A helical minibinder against an archaeal SWIM-type domain-containing protein

The starting design is a 69-residue minibinder of three helices, and it has no reliably predicted way of sitting on its target, a SWIM-type domain-containing protein from Archaea. None of these binders has been made or assayed; structures and binding effects alike are computed.

Target sequence: MKCIEEAALDAMDSREELKLLEEICDKAREKERLDGEEVERLREIFGERFDRAWRLVEEGRIKRYVFQPSGRIMWIAVGKEKEYLLLPEAAYCSCDDFYYRVVDGEAALCYHLIAQRLAEALGRFEEVYEGDEFYDDLMAEWRSQALEG

Starting design: NEELKRQLRELYEKIKGMPSEFERLRRRVVQQYRFVSQHENVDKEAVQIAIEPMRGEFEELKARLEAAQ

Predicted starting complex, target first:
């Protein structure tokens, strides 16, 4: 059995997708929009994933929870059947696409994570304010939905 | 990052010899380890939150395997 270090080296390196997305998002953040050229490039890089991600952004399905007074942030994608927990700083999503594409090594990002990066960069997300006293309960609920898988 | 890598290595060692039902979890742990190794300044809290579902899934799969004996 390979050690984890060897297994991690054998996995497909998909860091290029993440770097390219971050570069485009940095420029889009400064302009507060995506140009046609940027859209074409995102479609070239991500294909159908970009189209699905953009639809989520357009439909207002990306939410940023802000807990007060701590300032803690949690990202949620609202699907048709359930909500998906997004931890972009860990490159994690609780959705099936994450497990089929990212965990199996086909991609660096599922379409929910792409949507979150675009939504954050463009300021196109619903912001929800909650008290810190609700953080543990809400987090437990979101984790429970992830385990239901 | 070394503490996060230690936690992931520890979990991986528990999983790597398990039956095929654990294969997706093993790949998930490897993916997280790769992410932590490739990024110098990860958000430790976010990664820790992502690790907890992996531990929960491991315990659930282990319980199912033991119940099938």
């Amino acid at each position: 059995m390979k050690c984890i270090e060897e297994a991690a080296l054998d996995a497909m390196d998909s860091r290029e997708e993440l770097k390219l997305l971050e570069e485009i998002c940095d420029k889009a953040r400064e302009k507060e929009r995506l140009d046609g050229e940027e859209v074409e490039r995102l479609r070239e890089i991500f294909g159908e994933r970009f189209d699905r991600a953009w639809r989520l952004v357009e439909e207002g399905r990306i939410k940023r929870y802000v807990f007060q007074p701590s300032g803690r942030i949690m990202w949620i994608a609202v699907g048709k059947e359930k909500e998906y927990l997004l931890l972009p700083e860990a490159a994690y999503c609780s959705c099936d696409d994450f497990y089929y594409r990212v965990v199996d090594g086909e991609a660096a990002l599922c379409y929910h994570l792409i949507a979150q990066r675009l939504a954050e960069a463009l300021g196109r997300f619903e912001e929800v304010y909650e008290g810190d006293e609700f953080y543990d309960d809400l987090m437990a609920e979101w984790r429970s939905q992830a385990l239901e898988g | 990052n070394e503490e996060l890598k230690r936690q992931l290595r520890e979990l991986y060692e528990k999983i790597k010899g398990m039956p095929s039902e654990f294969e997706r979890l093993r790949r998930r742990v490897v993916q997280q380890y790769r992410f932590v190794s490739q990024h110098e300044n990860v958000d430790k809290e976010a990664v820790q939150i992502a690790i907890e579902p992996m531990r929960g899934e491991f315990e659930e799969l282990k319980a199912r395997l033991e119940a099938a004996q």

Each mutant is built on the current lead, initially the starting design, and compared with it. All edits are to the binder.

1. With aspartate in place of Glu45, predicted affinity matches that of the current lead. This edit in the third helix keeps the negative charge and draws it closer to the backbone by a methylene. Neither version settles into a dependable position on the target, so there are no contacts to compare, and Glu45 stays.

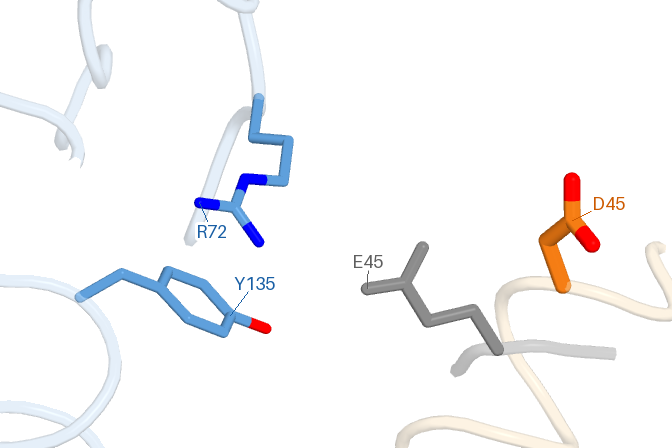
Aspartate (orange) in place of the binder's Glu45 (gray), with target residues Arg72 and Tyr135 in blue. Dashes in these pictures mark polar contacts in a single prediction; the text goes by what most predictions agree on, which may be fewer bonds.

2. The mutant with tyrosine in place of Glu45 appears to have about the same computed affinity as the current lead. Tyrosine removes the charge and offers a broad ring that could lie against a partner, but the binder's placement remains uncertain. The edit is dropped.

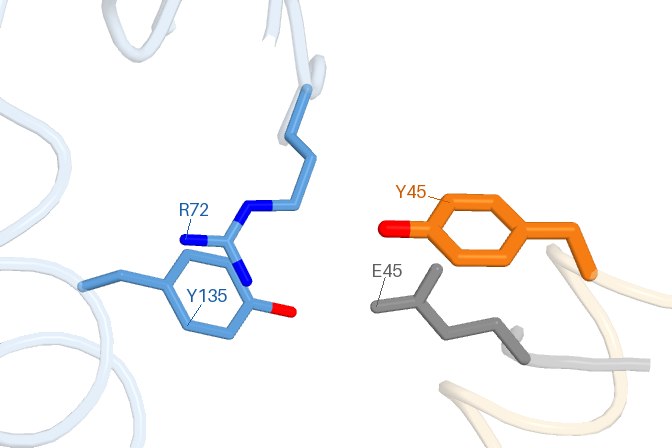
Tyrosine in place of the binder's Glu45, shown with target Arg72 and Tyr135.

3. Lysine in place of Glu45 seems not to matter for predicted binding. The charge is now reversed, and still no definite docking emerges. Since acidic, aromatic and basic side chains all fare alike, position 45 is probably not what limits this design, and it keeps its glutamate.

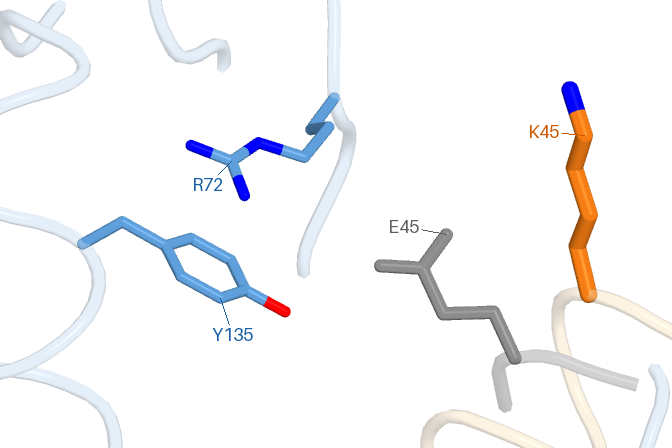
Lysine in place of the binder's Glu45, with the target's Arg72 and Tyr135.

4. With tryptophan in place of Tyr12 and arginine in place of Gln48, modelled affinity stays level with the current lead. One edit enlarges an aromatic ring on the first helix, and the other adds positive charge to the third. The complex is too uncertain to assign either a partner, and neither is kept.

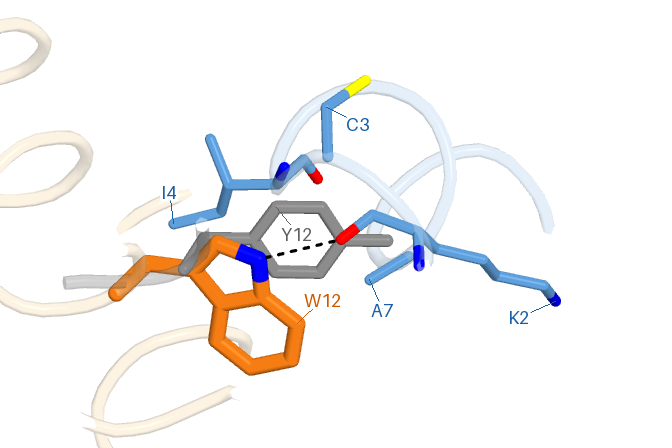
Tryptophan in place of the binder's Tyr12, with target Lys2, Cys3, Ile4 and Ala7.

5. The mutant carrying phenylalanine in place of Gly17 is expected to bind about as well as the current lead. In the loop after the first helix, this trades a flexible residue for a bulky hydrophobic one. The binder still finds no clear seat, and the glycine remains.

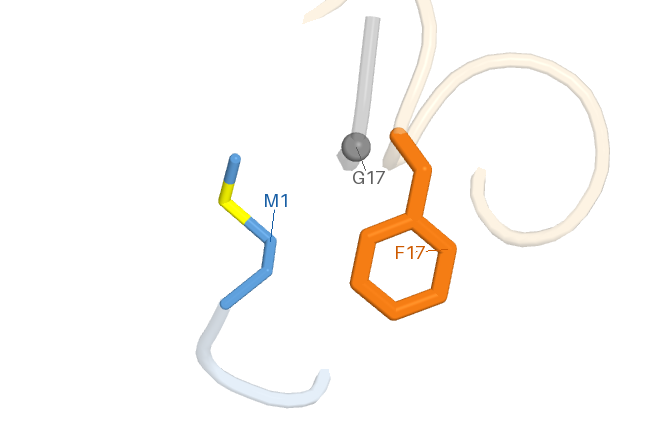
Phenylalanine in place of the binder's Gly17, shown with target Met1.

6. Tyrosine in place of Arg34, together with tyrosine in place of Phe35, makes no evident difference to computed binding. These neighbours on the second helix lose a positive charge and gain a hydroxyl, respectively. With no trustworthy arrangement before or after, the result says little about either side chain, and both edits are set aside.

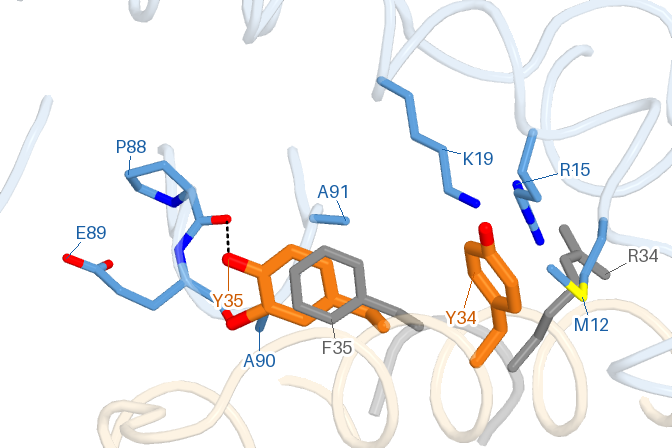
Tyrosines in place of the binder's Arg34 and Phe35, with target residues including Met12, Arg15, Glu89 and Ala90.

7. Glutamate in place of Lys16 and glutamate in place of Gln38 leave predicted affinity about where the current lead has it. The edits make the first and second helices more negative, which could alter long-range attraction to the target, but no preferred orientation appears. Neither is carried forward.

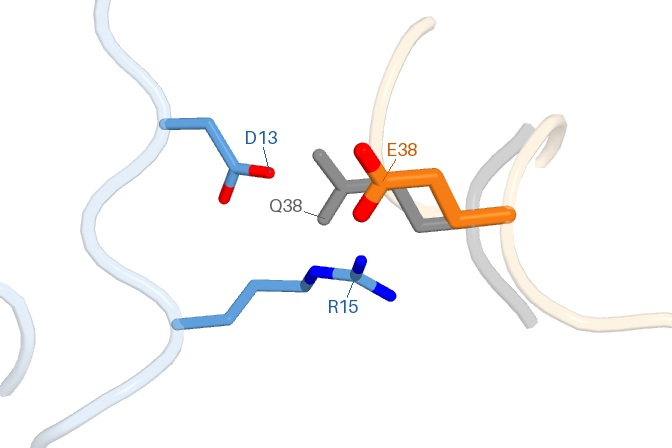
Glutamate in place of the binder's Gln38, with target Asp13 and Arg15.

8. Taken alone, glutamate in place of Gln38 gives seemingly the same modelled affinity as the current lead. An amide becomes an acid of similar size, and the docking stays unresolved. This argues against the previous pair having hidden two opposing effects. Gln38 is retained.

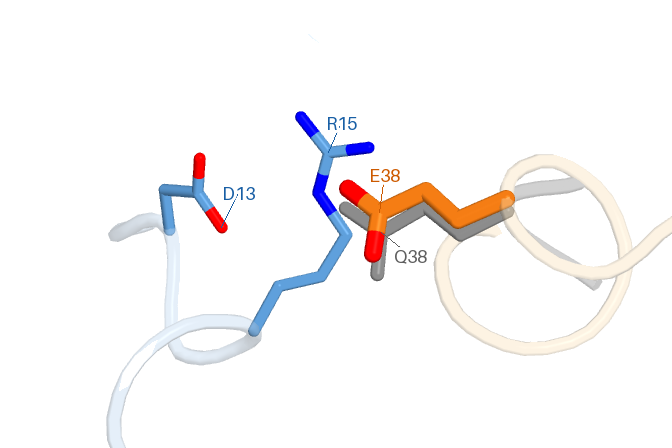
Glutamate in place of the binder's Gln38, drawn with Asp13 and Arg15 of the target.

9. Arginine in place of Gln38 with lysine in place of Glu45 looks neutral for predicted binding. Making the second and third helices more positive defines the complex no better than adding negative charge did, which suggests that net charge alone is not the obstacle. The starting design remains the current lead.

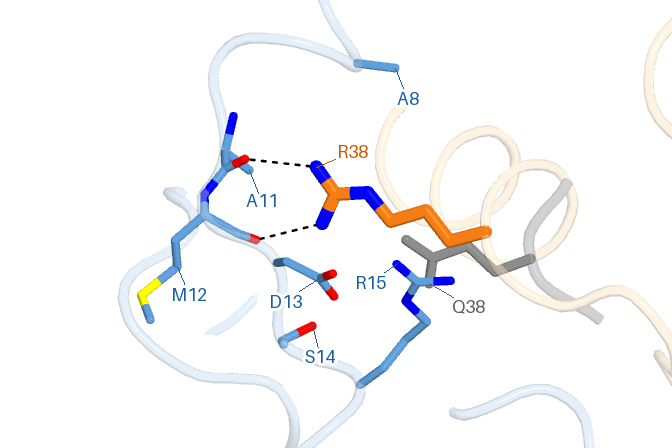
Arginine in place of the binder's Gln38, with target Ala8 and the stretch from Ala11 to Arg15.

10. With tryptophan in place of Gln31, computed affinity is comparable to the current lead's. The glutamine has no contacts that can be trusted, whereas the indole, projecting from the second helix, rests against the target's Phe98, Val102 and Val103. A large ring suits such a hydrophobic patch, so the contacts do not explain the lack of gain. The edit is not kept.

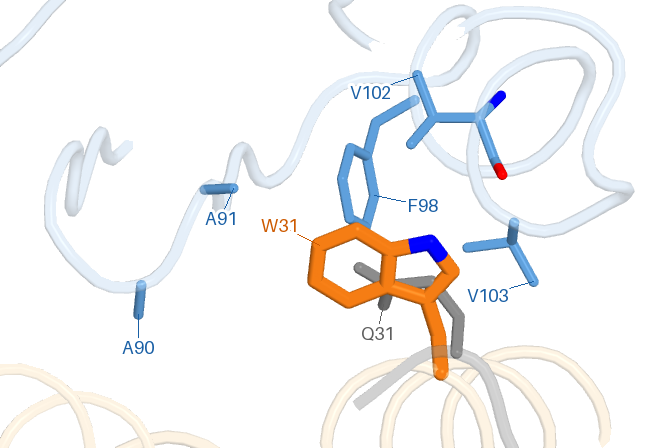
Tryptophan in place of the binder's Gln31, with target Ala90, Ala91, Phe98, Val102 and Val103.

11. The mutant with isoleucine in place of Glu60 has a higher predicted affinity than the current lead. Where the glutamate version cannot be placed with confidence, the isoleucine on the third helix lies against Leu147, in a helix near the target's C-terminus. A branched hydrocarbon can cover a leucine without the cost of burying a charge, and this plausibly helps fix the binder in position. This mutant becomes the current lead.

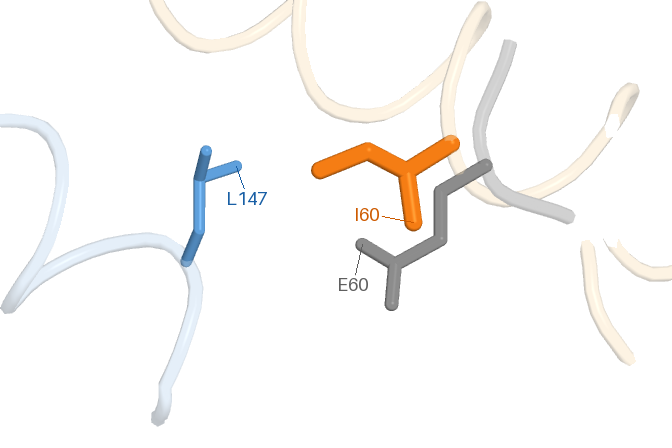
Isoleucine in place of the binder's Glu60, shown with target Leu147.

12. Asparagine in place of Pro53 seems to help modelled binding a great deal. The proline, within the third helix, simply leans on the target's Tyr92 and Arg143. Asparagine hydrogen-bonds to both, and its backbone also bonds to that arginine. Farther along the helix, binder Glu57 and Ile60 now meet target Arg143, and binder Leu61 reaches target Leu147.

The likely explanation has two parts: an amide complements the hydroxyl and guanidinium groups here, and removing a proline may let the helix lie more evenly along the target. The gain comes despite losses on the second helix, where binder Gln31 and Arg34 give up hydrogen bonds to the backbone of target Met12, and Arg34 leaves target Asp13. Asn53 joins Ile60 in the current lead.

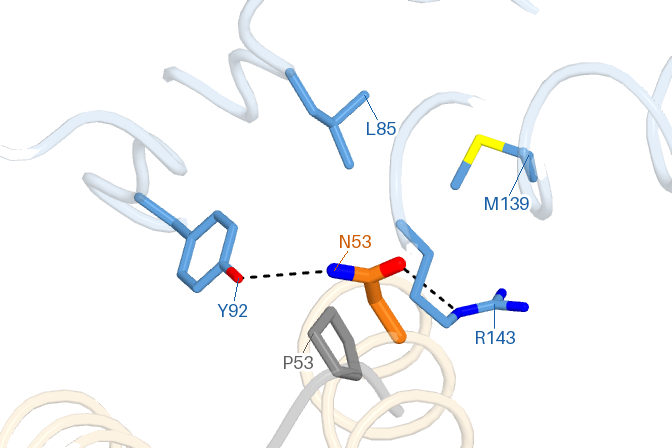
Asparagine in place of the binder's Pro53, with target Leu85, Tyr92, Met139 and Arg143.

13. With asparagine in place of Arg24 and glutamine in place of Arg28, predicted affinity rises above that of the current lead. Both sit on the second helix. Arg24 forms a salt bridge with target Asp96 and lies against target Tyr99, while the asparagine only rests on Asp96. Arg28 hydrogen-bonds to the target backbone at Cys93, Ser94 and Cys95, and the glutamine keeps the bond to Cys93. Elsewhere, binder Arg34 regains target Asp13 and binder Ile60 picks up target Ser144, while binder Tyr12 stops packing against target Lys2 and binder Gln31 parts from target Val102 and Val103.

The local contacts look poorer and do not account for the improvement. Shorter, neutral side chains may cost less to immobilize, or may relieve repulsion between arginines a turn apart, but neither edit can be credited separately. Both pass into the current lead.

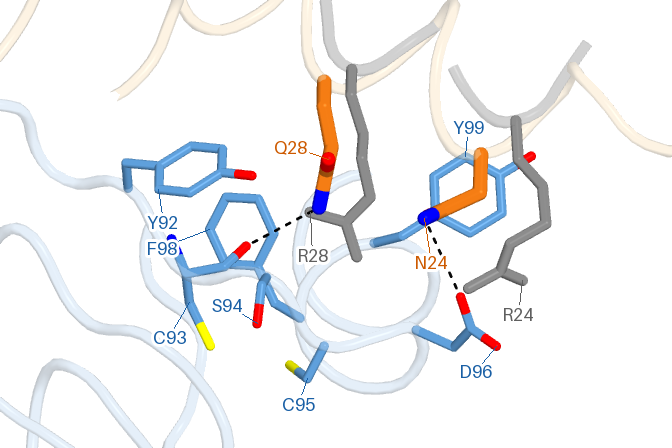
Asparagine in place of the binder's Arg24 and glutamine in place of its Arg28, with target Tyr92 through Asp96, Phe98 and Tyr99.

14. The mutant with valine in place of Gln32 has a far lower computed affinity than the current lead. From the second helix, the glutamine hydrogen-bonds to the backbone of target Ala90 and lies along target Tyr92. Valine, shorter and without a polar side-chain group, only grazes Ala90.

The binder also shifts. Its Asn24 moves from target Asp96 to Val103, and its Gln28 and Arg34 lose hydrogen bonds to the target backbone at Cys93 and Leu9, respectively. New packing of binder Tyr12 against target Lys2 and Ala7 evidently does not compensate. Gln32 probably holds this helix in register, and it stays.

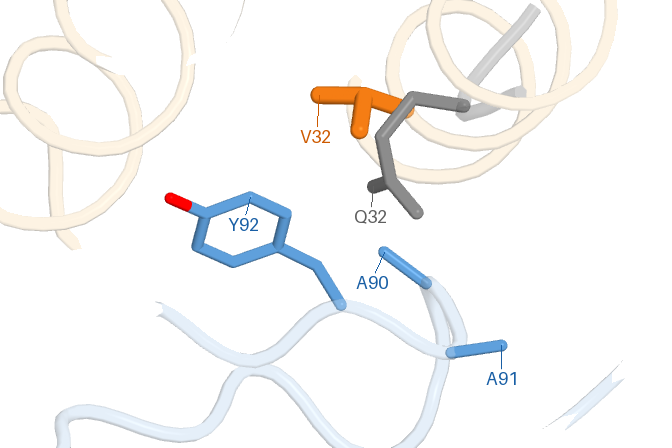
Valine in place of the binder's Gln32, with target Ala90, Ala91 and Tyr92.

15. Tryptophan in place of Ile60 seems to hurt predicted binding severely. Isoleucine nestles against the target's Arg143, Ser144 and Leu147, but the larger ring touches only the leucine. Binder Asn53 gains packing against target Tyr92, yet binder Asn24, Gln32 and Glu57 lose theirs against target Asp96, Tyr92 and Arg143, respectively. The indole is presumably too bulky for this spot and disturbs the seating of both helices, so hydrophobicity alone appears insufficient. Ile60 is retained.

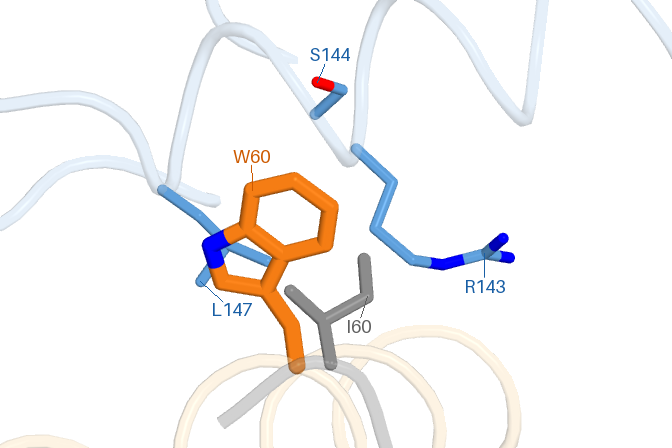
Tryptophan in place of the binder's Ile60, with target Arg143, Ser144 and Leu147.

16. With tryptophan in place of Gln28, modelled affinity falls far below the current lead's. The hydrogen bond to the backbone of target Cys93 gives way to ring packing against target Tyr92 and Phe98. A salt bridge appears between binder Glu52 and target Arg143, but binder Asn24, Gln32 and Tyr33 no longer pack against target Asp96, Tyr92 and Ala8, respectively. Both arginine and glutamine at position 28 bond to the target's main chain, so the ring may leave that backbone unsatisfied while crowding binder Gln32. The edit is discarded.

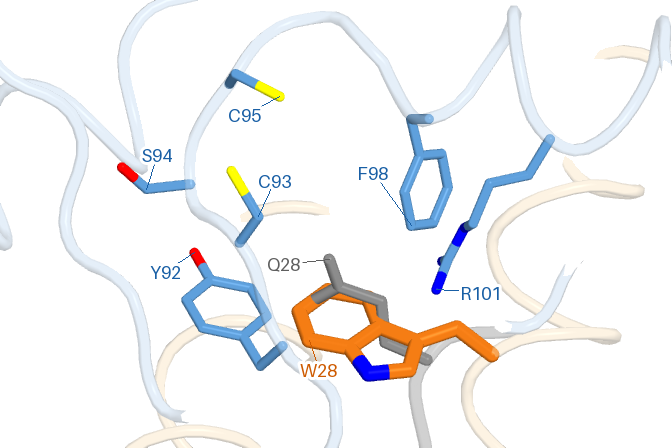
Tryptophan in place of the binder's Gln28, with target Tyr92 through Cys95, Phe98 and Arg101.

17. The mutant with isoleucine in place of Asn53 and valine in place of Ile60 is expected to bind much more weakly than the current lead. Ile53 keeps the contact with target Leu85 and packs against target Tyr92 and Met139, but cannot make the asparagine's hydrogen bonds to Tyr92 and Arg143. Val60 retains target Leu147 while falling short of Arg143 and Ser144. Target Tyr92 gains a hydrogen bond with binder Glu57 and loses its packing with binder Gln32. Lost polar bonds, reduced reach or both could be responsible, since neither edit is tried alone. The current lead stands.

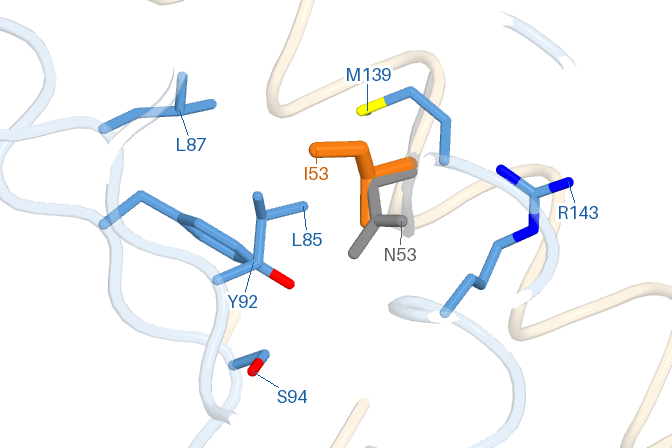
Isoleucine in place of the binder's Asn53, with target residues including Leu85, Tyr92, Met139 and Arg143.

The best design overall is mutant 13, with asparagine in place of Arg24, glutamine in place of Arg28, asparagine in place of Pro53 and isoleucine in place of Glu60. It is predicted to bind far better than the starting design, and its interface is modelled with confidence.

Final design: NEELKRQLRELYEKIKGMPSEFENLRRQVVQQYRFVSQHENVDKEAVQIAIENMRGEFEILKARLEAAQ

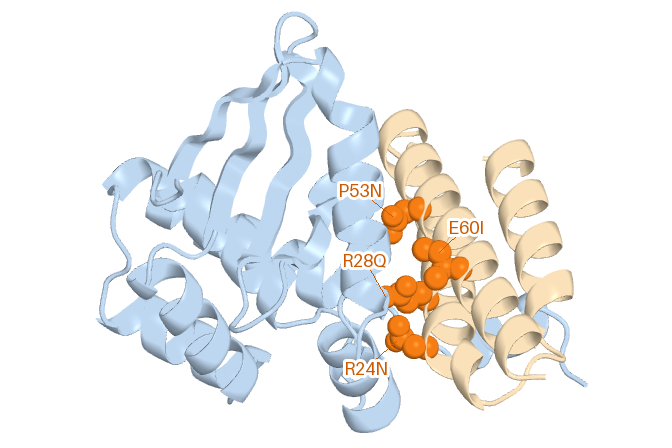
The whole final complex, with the target in pale blue, the binder in pale orange and the side chains that differ from the start as orange spheres.

Against this target, the predictions favor well-placed amides and closely fitted hydrophobic contacts. On the binder's third helix, they favor asparagine at 53, linking target Tyr92 and Arg143, and a medium-sized aliphatic residue such as isoleucine at 60, which joins binder Leu61 against target Leu147. On the second helix, they favor glutamines at 28 and 32, long and polar enough to bond to the target backbone at Cys93 and Ala90. Asparagine at 24 is supported only in combination with Gln28.

Unchanged residues complete the modelled interface, although their individual worth is not established. Binder Arg9, Tyr12 and Tyr33 engage the target's N-terminal stretch around Ile4 and Glu5, binder Arg34 bonds to the target backbone at Ala8, Leu9 and Ala11, and binder Phe35 covers target Ala90 and Ala91.

The predictions disfavor proline at binder position 53, valine at 32, tryptophan at 28, glutamate or tryptophan at 60, and the pairing of Ile53 with Val60. Changing charges at 38 and 45 brings no predicted benefit while the binder lacks a defined seat. Above all, they favor keeping the hydrogen bonds on and around target Tyr92 over exchanging them for more hydrophobic surface.